# Nanobody substitutions against a GntR-type protein

The target was an HTH gntR-type domain-containing protein from Bacillota.

Target sequence: MIFNTQSTMPIYMQVAEWIENEILADRLLPEGKVYSQYQLAEIFNINPATAGKGLTILVEKEILYKKRGLGMFVVGDAKYRILTTRRSDTLTKMAKEIVEEAKRLGVMDEDLIELIKHIQKEG

Starting nanobody, numbered sequentially along the chain: EVQLVESGGGLVQPGGSLTLSCAASGFTFSDSLMAWYRQAPGKKRELVAYIKDDGKTNYMKSVKGRFTISRDNAKNSVYLQMNSLRAEDTAVYYCAAGTGERPAPYWGQGTLVTVSS

Structure prediction before any mutation:
Amino acid sequence: MIFNTQSTMPIYMQVAEWIENEILADRLLPEGKVYSQYQLAEIFNINPATAGKGLTILVEKEILYKKRGLGMFVVGDAKYRILTTRRSDTLTKMAKEIVEEAKRLGVMDEDLIELIKHIQKEG
Amino acid sequence: EVQLVESGGGLVQPGGSLTLSCAASGFTFSDSLMAWYRQAPGKKRELVAYIKDDGKTNYMKSVKGRFTISRDNAKNSVYLQMNSLRAEDTAVYYCAAGTGERPAPYWGQGTLVTVSS
Repeated sequence: MIFNTQSTMPIYMQVAEWIENEILADRLLPEGKVYSQYQLAEIFNINPATAGKGLTILVEKEILYKKRGLGMFVVGDAKYRILTTRRSDTLTKMAKEIVEEAKRLGVMDEDLIELIKHIQKEG
Repeated sequence: EVQLVESGGGLVQPGGSLTLSCAASGFTFSDSLMAWYRQAPGKKRELVAYIKDDGKTNYMKSVKGRFTISRDNAKNSVYLQMNSLRAEDTAVYYCAAGTGERPAPYWGQGTLVTVSS
């Protein structure tokens, strides 16, 4: 698999996202062992340091954990954590787009809030 | 060659019990993570339970208290004892193995469990 170098997303973040997608698809099991930075580097023809940075991001997000001398492993509830974060991020992105469009159209903050409340009641 | 062979599926009435077995070969079983997944018609495959090499287990909420995963390292086998079966438990059940040799799991071919009156 070749990562998209045309993307604004750094390669190490694309590595992290790929691993998350493997967890979501059950191609990496909860509590199962994950690819090493060297395995990822070989598979994707990327610098091992870049692959390692991708793994580190997932450890910081508590999607992976490290066992001393054994490598990295999938956290047991990783699927839930990934889904929860992505749902939140999606809503935040859409909300930012709505706020920016409202500013372009001269919609006041209070009027935007009332619009959102109205839409919630229609659903 | 890694092989996972499930058995023990069948037709059972609601409230009944079944024991699924998975015989494993071709890898160091005692070091492995073993899991049962299931896939109902028209639904995504879902994790049912896993058992780690140290014996620690985890269960999905809807089966906790009804299903028990266990392993016998001498027989290279993992089991799923299913009690108090419900119609919603109807699915093909798959054995999965997480080995130290690669991150991608090995999968069995599945065994069908049908819970019906």

All structures and outcomes were computed rather than measured, with each effect judged by a structure prediction model's interface score.

## Step 1. Ala97 to Phe

In the nanobody's CDR3, Ala97, which grazed target Leu29, became Phe. The variant scored far below the starting design, the initial reference. No reliable binding pose emerged, perhaps because the ring lacked room.

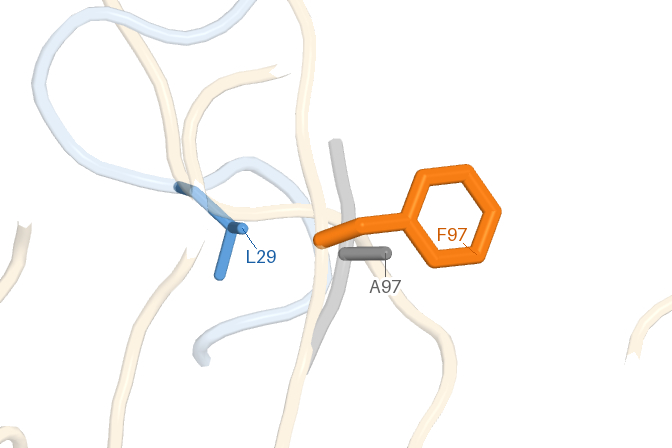
Ala97 (gray) to Phe (orange), overlaid on the reference pose, with target Leu29 (blue). These views use one predicted model apiece and draw its polar contacts as dashes; the description keeps to bonds found in a majority of the models.

## Step 2. Pro103 to Glu, Ala104 to His

Further along CDR3, Pro103 rested against target Val34 and Tyr35, while Ala104 brushed target Arg27 and Tyr35. Predicted binding was greatly reduced, and the pose became uncertain. A carboxylate may suit that hydrophobic patch poorly, though either substitution could have been responsible.

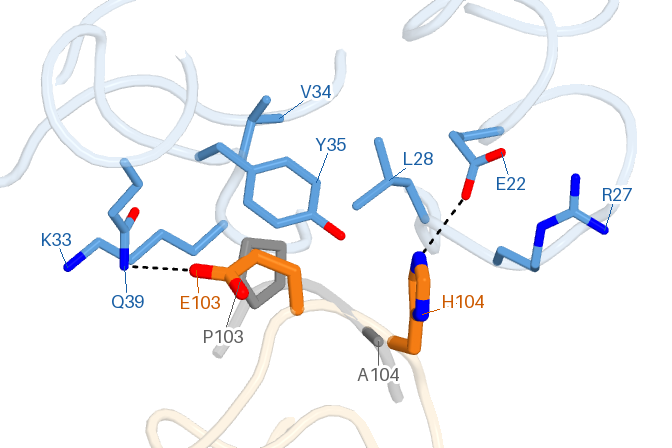
Pro103 to Glu and Ala104 to His, with target Arg27, Val34 and Tyr35.

## Step 3. Pro103 to Ala

Pro103, lying on target Val34 and Tyr35, was replaced alone. Predicted binding was essentially unchanged, and the reference kept proline. Alanine preserved these contacts, and binder Gly100 gained a backbone hydrogen bond to target Lys33. A small nonpolar side chain apparently sufficed.

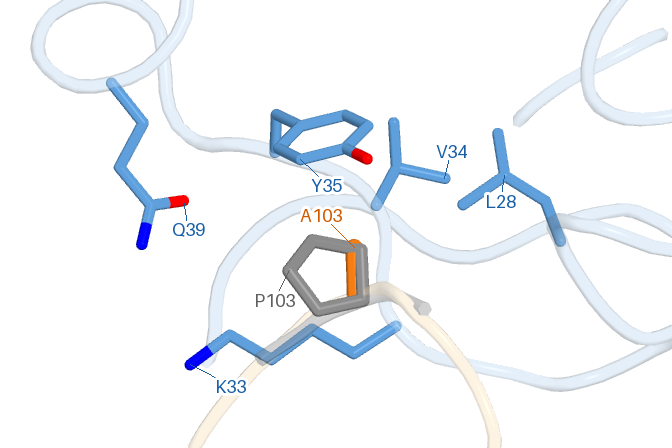
Pro103 to Ala, with target Lys33, Val34 and Tyr35.

## Step 4. Asp53 to Glu, Gly98 to Asn

Asp53 in CDR2 had no consistent target contact, and Gly98 in CDR3 just reached target Leu29. The pair was computed to be strongly unfavorable. No dependable pose remained; a polar amide may fit badly beside leucine, but its effect was not isolated.

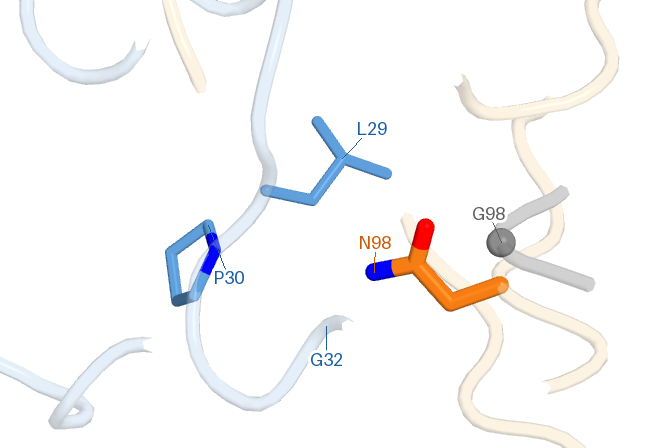
Gly98 to Asn, with target Leu29, Pro30 and Gly32.

## Step 5. Tyr50 to Asn, Lys52 to Tyr

In CDR2, Tyr50 lay against target Pro30 and Glu31, and Lys52 formed a salt bridge with that glutamate. The variant was far inferior by the score and could not be placed confidently. Losing the aromatic packing, the charge pairing or both could explain this.

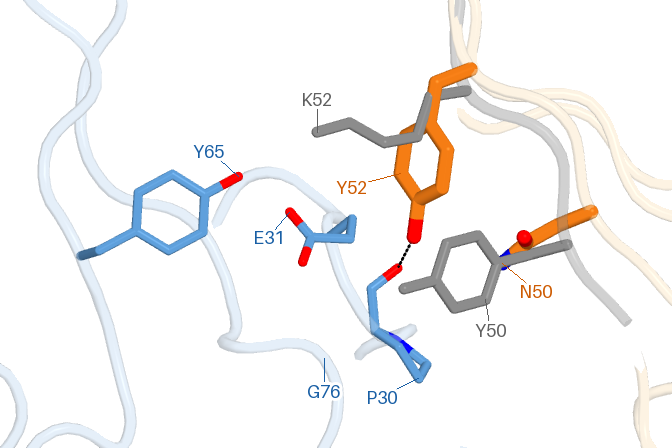
Tyr50 to Asn and Lys52 to Tyr, with target Pro30, Glu31 and Tyr65.

## Step 6. Gly98 to Ala, Gly100 to Asp

These CDR3 glycines lightly touched target Leu29 and Lys33, respectively. The variant scored above the reference and replaced it. Ala98 packed against target Leu29, Asp100 stayed marginal, and binder Pro103 gained contact with target Lys33. The added methyl or a less flexible loop may have helped.

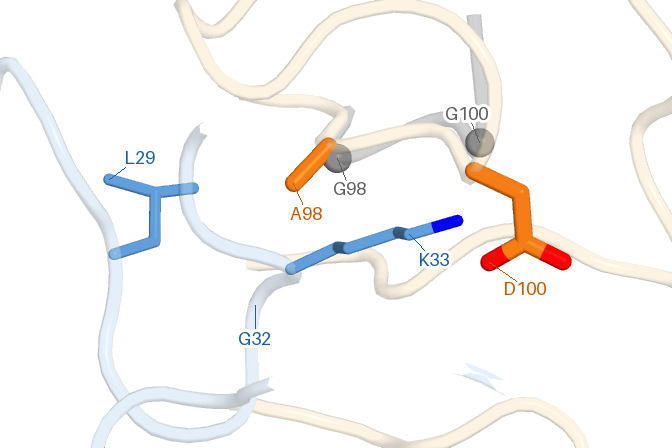
Gly98 to Ala and Gly100 to Asp, with target Leu29, Gly32 and Lys33.

## Step 7. Thr99 to Tyr, Pro105 to Tyr

In CDR3, Thr99 skimmed target Lys33, while Pro105 sat against target Arg27 and Leu29. Predicted binding was sharply reduced, with no trustworthy pose. The large rings may have crowded the interface or reshaped the loop.

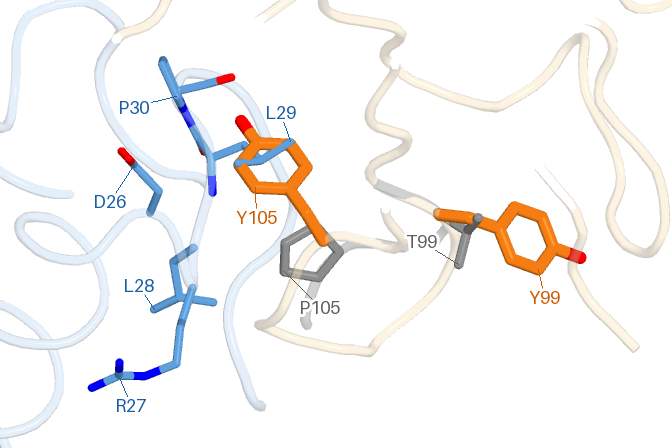
Thr99 to Tyr and Pro105 to Tyr, overlaid on the reference pose, with target Arg27 and Leu29.

## Step 8. Leu33 to Val

Leu33 in CDR1 contacted target Leu29 and Glu31. Shortening it was computed to be favorable, and Val33 entered the reference. Valine kept only the Glu31 contact, binder Tyr50 gained a hydrogen bond to that glutamate, and binder Pro103 lost its packing against target Lys33. The smaller side chain perhaps let the glutamate settle against CDR2.

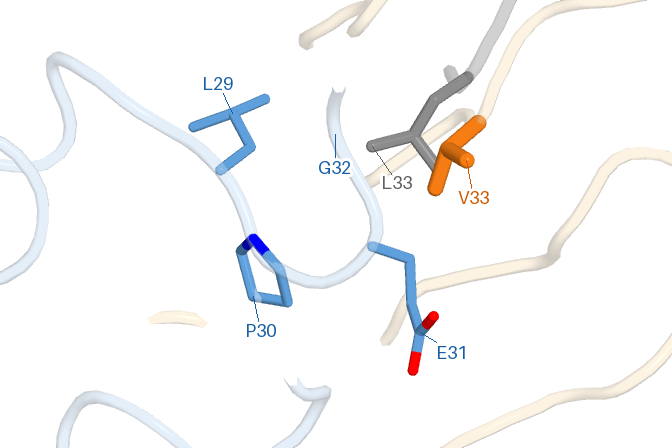
Leu33 to Val, with target Leu29, Pro30 and Glu31.

## Step 9. Thr99 to Pro, Asp100 to Ser

Both CDR3 residues made only glancing contact with target Lys33. Predicted binding was improved, and both substitutions were carried forward. The contacts remained slight and did not explain the gain, although proline might have steadied the loop by restricting its backbone.

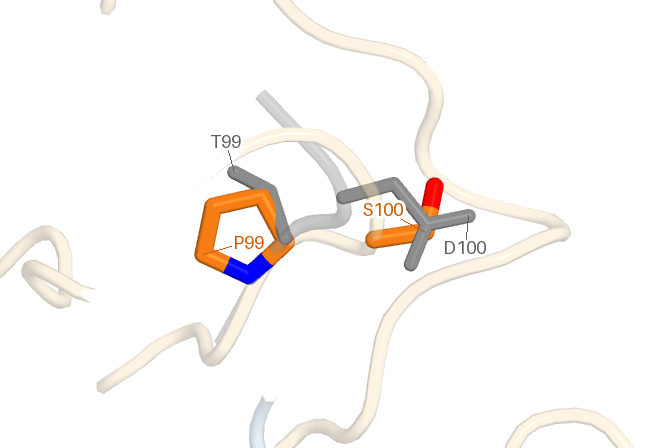
Thr99 to Pro and Asp100 to Ser, with no target residue near enough to show.

## Step 10. Pro99 to Asp, Ala104 to Trp

Binder Pro99 grazed target Lys33, and Ala104 grazed target Arg27. The variant scored below the reference. Asp99 remained peripheral, and Trp104, despite its size, only brushed target Arg27 and Tyr35. The pair may have sacrificed loop rigidity without adding useful packing.

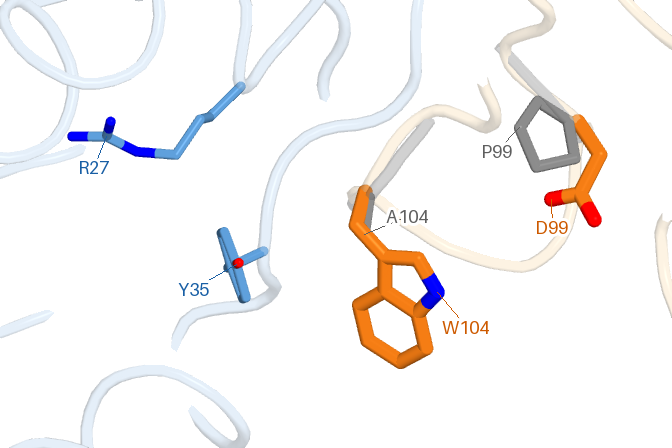
Pro99 to Asp and Ala104 to Trp, with target Arg27 and Tyr35.

## Step 11. Ala96 to Val

Ala96, at the base of CDR3, scarcely reached target Leu29. Valine was inferior by the score, although it packed against that leucine. Added contact need not help: the branched side chain may have disturbed its neighbors.

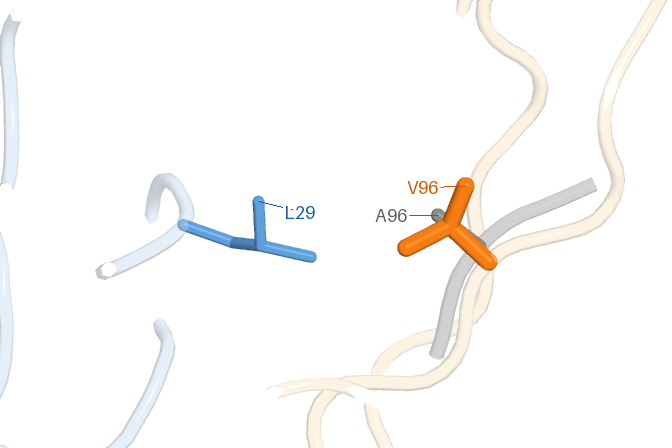
Ala96 to Val, with target Leu29.

## Step 12. Asp31 to Leu, Arg102 to Thr

Asp31 in CDR1 had no stable target contact, and Arg102 in CDR3 skimmed target Lys33. The variant scored about level with the reference, which was retained. Neither new residue engaged the target, probably explaining the tolerance, though binder Pro103 regained packing against target Lys33.

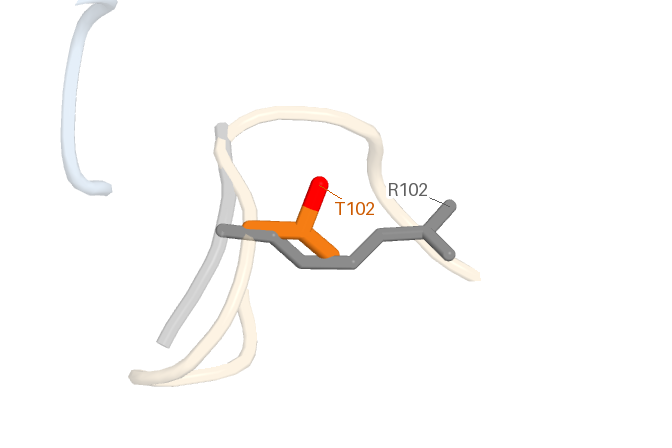
Arg102 to Thr, with no target residue near enough to show.

## Step 13. Ser100 to Gly, Ala104 to Phe

Binder Ser100 and Ala104 lightly touched target Lys33 and Arg27, respectively. The combination was computed to be highly unfavorable and gave no reliable pose. The larger Trp104 had allowed a pose in step 10, so flexibility from glycine may have contributed.

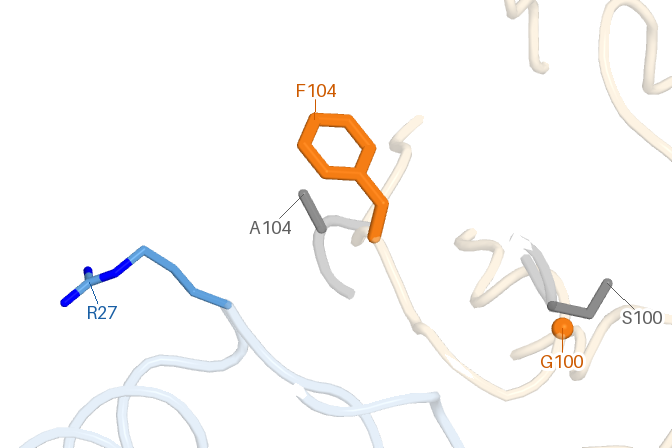
Ser100 to Gly and Ala104 to Phe, overlaid on the reference pose, with target Arg27.

## Step 14. Tyr50 to Lys, Ser100 to Gly

Binder Tyr50 covered target Pro30 and Glu31, while Ser100 just reached target Lys33. The variant scored far below the reference, and its placement was uncertain. Loss of the ring was a plausible cause, but Gly100, shared with step 13, confounded the comparison.

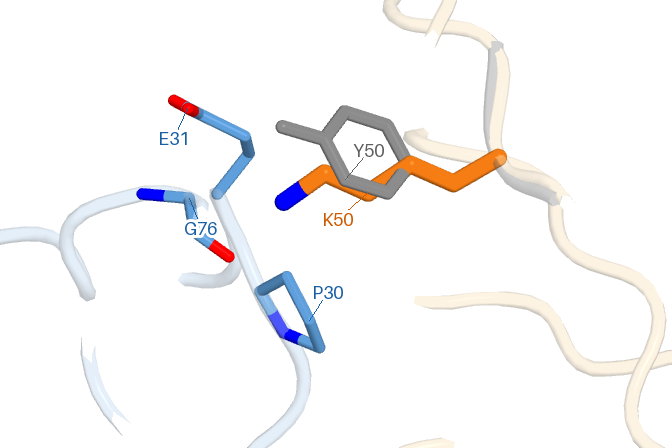
Tyr50 to Lys, overlaid on the reference pose, with target Pro30, Glu31 and Gly76.

## Step 15. Lys52 to Leu, Arg102 to Pro

Binder Lys52 paired with target Glu31, whereas Arg102 only brushed target Lys33. Predicted binding was greatly reduced, leaving no convincing pose. Leucine cannot form the salt bridge, though proline might also have distorted CDR3.

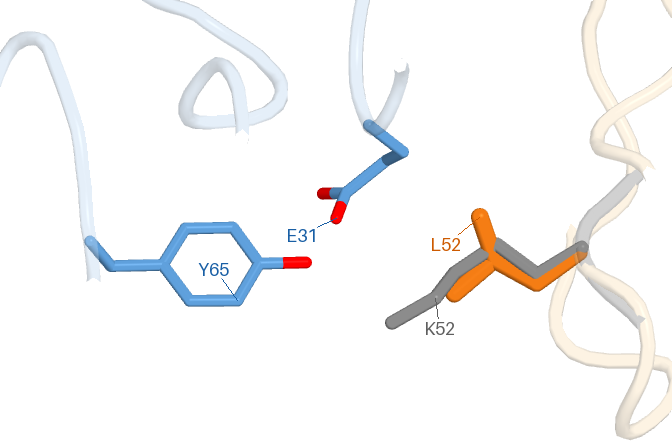
Lys52 to Leu, overlaid on the reference pose, with target Glu31 and Tyr65.

## Step 16. Ser100 to Thr, Pro105 to Gly

Binder Ser100 grazed target Lys33, and Pro105 rested on target Arg27 and Leu29. The pair was computed to be unfavorable. Thr100 stayed marginal, while Gly105 exchanged the packing for a backbone-to-backbone hydrogen bond with target Arg27. That bond may not have repaid the loss of proline's nonpolar surface and rigidity.

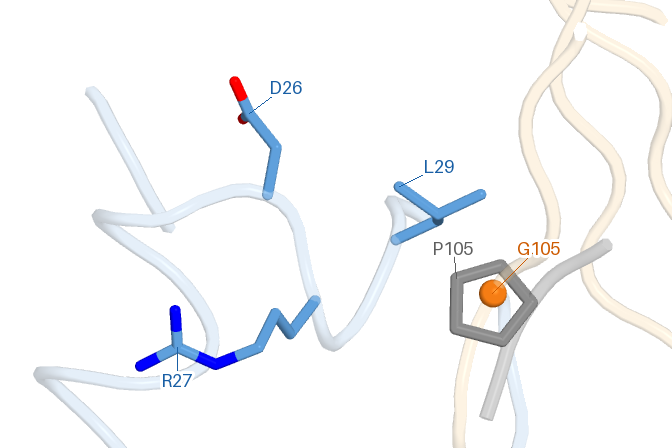
Pro105 to Gly, with target Asp26, Arg27 and Leu29.

## Step 17. Tyr50 to Arg

Binder Tyr50, which lay across target Pro30 and Glu31, was changed alone. Arginine was far inferior by the score. It contacted target Glu31 but no longer packed against Pro30, suggesting that a complementary charge could not replace tyrosine's ring and hydroxyl.

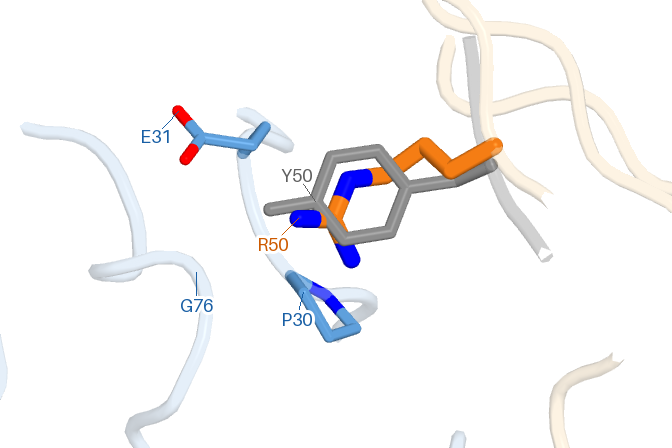
Tyr50 to Arg, with target Pro30, Glu31 and Gly76.

## Step 18. Lys52 to Leu

Binder Lys52, the salt-bridge partner of target Glu31, was now replaced with Arg102 intact. The variant scored far below the reference and lacked a dependable pose. This substitution alone thus sufficed for a loss like that in step 15, probably by removing the charge pair.

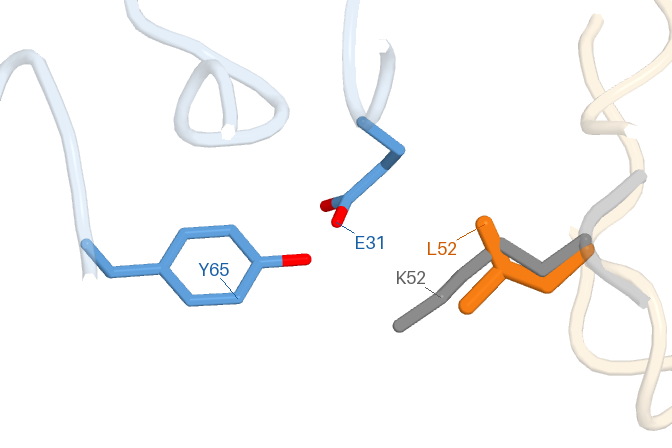
Lys52 to Leu alone, overlaid on the reference pose, with target Glu31 and Tyr65.

## Step 19. Pro103 to Gln, Ala104 to Tyr

Binder Pro103 sat on target Val34 and Tyr35, and Ala104 skimmed target Arg27. Predicted binding was sharply reduced. Yet Gln103 kept proline's contacts, reached target Leu28 and hydrogen-bonded to target Gln39, while Tyr104 packed against target Arg27. These contacts did not explain the loss; loop strain was one possibility.

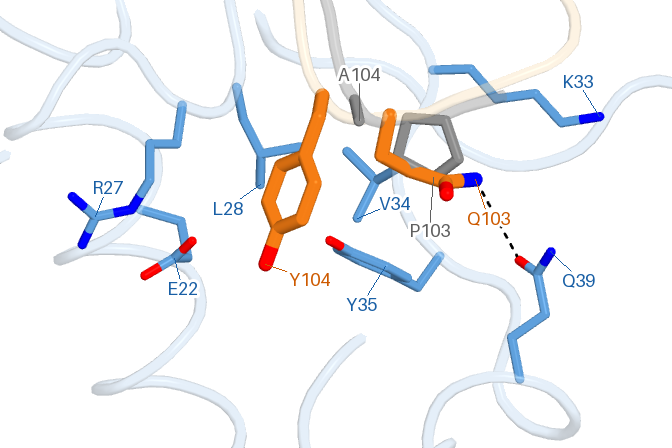
Pro103 to Gln and Ala104 to Tyr, with target Arg27, Leu28, Val34, Tyr35 and Gln39.

## The final design

The reference from step 9 was best overall, scoring far above the start with a confidently predicted interface. Its net substitutions were Leu33 to Val, Gly98 to Ala, Thr99 to Pro and Gly100 to Ser.

Final sequence: EVQLVESGGGLVQPGGSLTLSCAASGFTFSDSVMAWYRQAPGKKRELVAYIKDDGKTNYMKSVKGRFTISRDNAKNSVYLQMNSLRAEDTAVYYCAAAPSERPAPYWGQGTLVTVSS

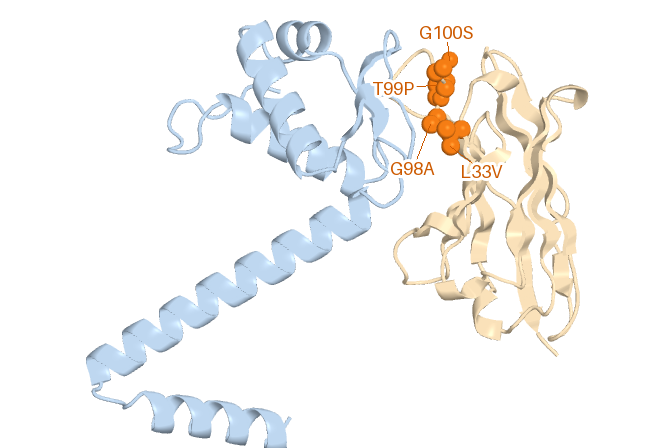
The final complex, with the target pale blue, the binder pale orange and side chains differing from the start as orange spheres.

## What this target wants from a binder

The predictions favored a binder that gripped the target loop from Asp26 to Tyr35. Around target Pro30 and Glu31, they preferred the binder's aromatic Tyr50, positively charged Lys52 and compact Val33. Replacing Tyr50 with Arg or Lys52 with Leu greatly reduced predicted binding.

Along the rest of that loop, they favored small nonpolar side chains in CDR3: Ala98 against target Leu29, Pro105 against target Arg27 and Leu29, and Pro or Ala at 103 against target Val34 and Tyr35. The binder's framework completed the modelled interface, with Tyr37 on target Leu29, Trp107 on target Asp26, and Arg45 forming a salt bridge to that aspartate. Binder Pro99 and Ser100 were favored as a pair despite little contact.

The predictions argued against enlarging binder Ala96 or Ala97. Every variant with a large ring at binder position 104, a return to glycine at 100 or a replacement of Pro105 also scored lower, although those substitutions were never tested alone. Overall, a compact, probably less flexible CDR3 fared better than one that added contacts through bulk.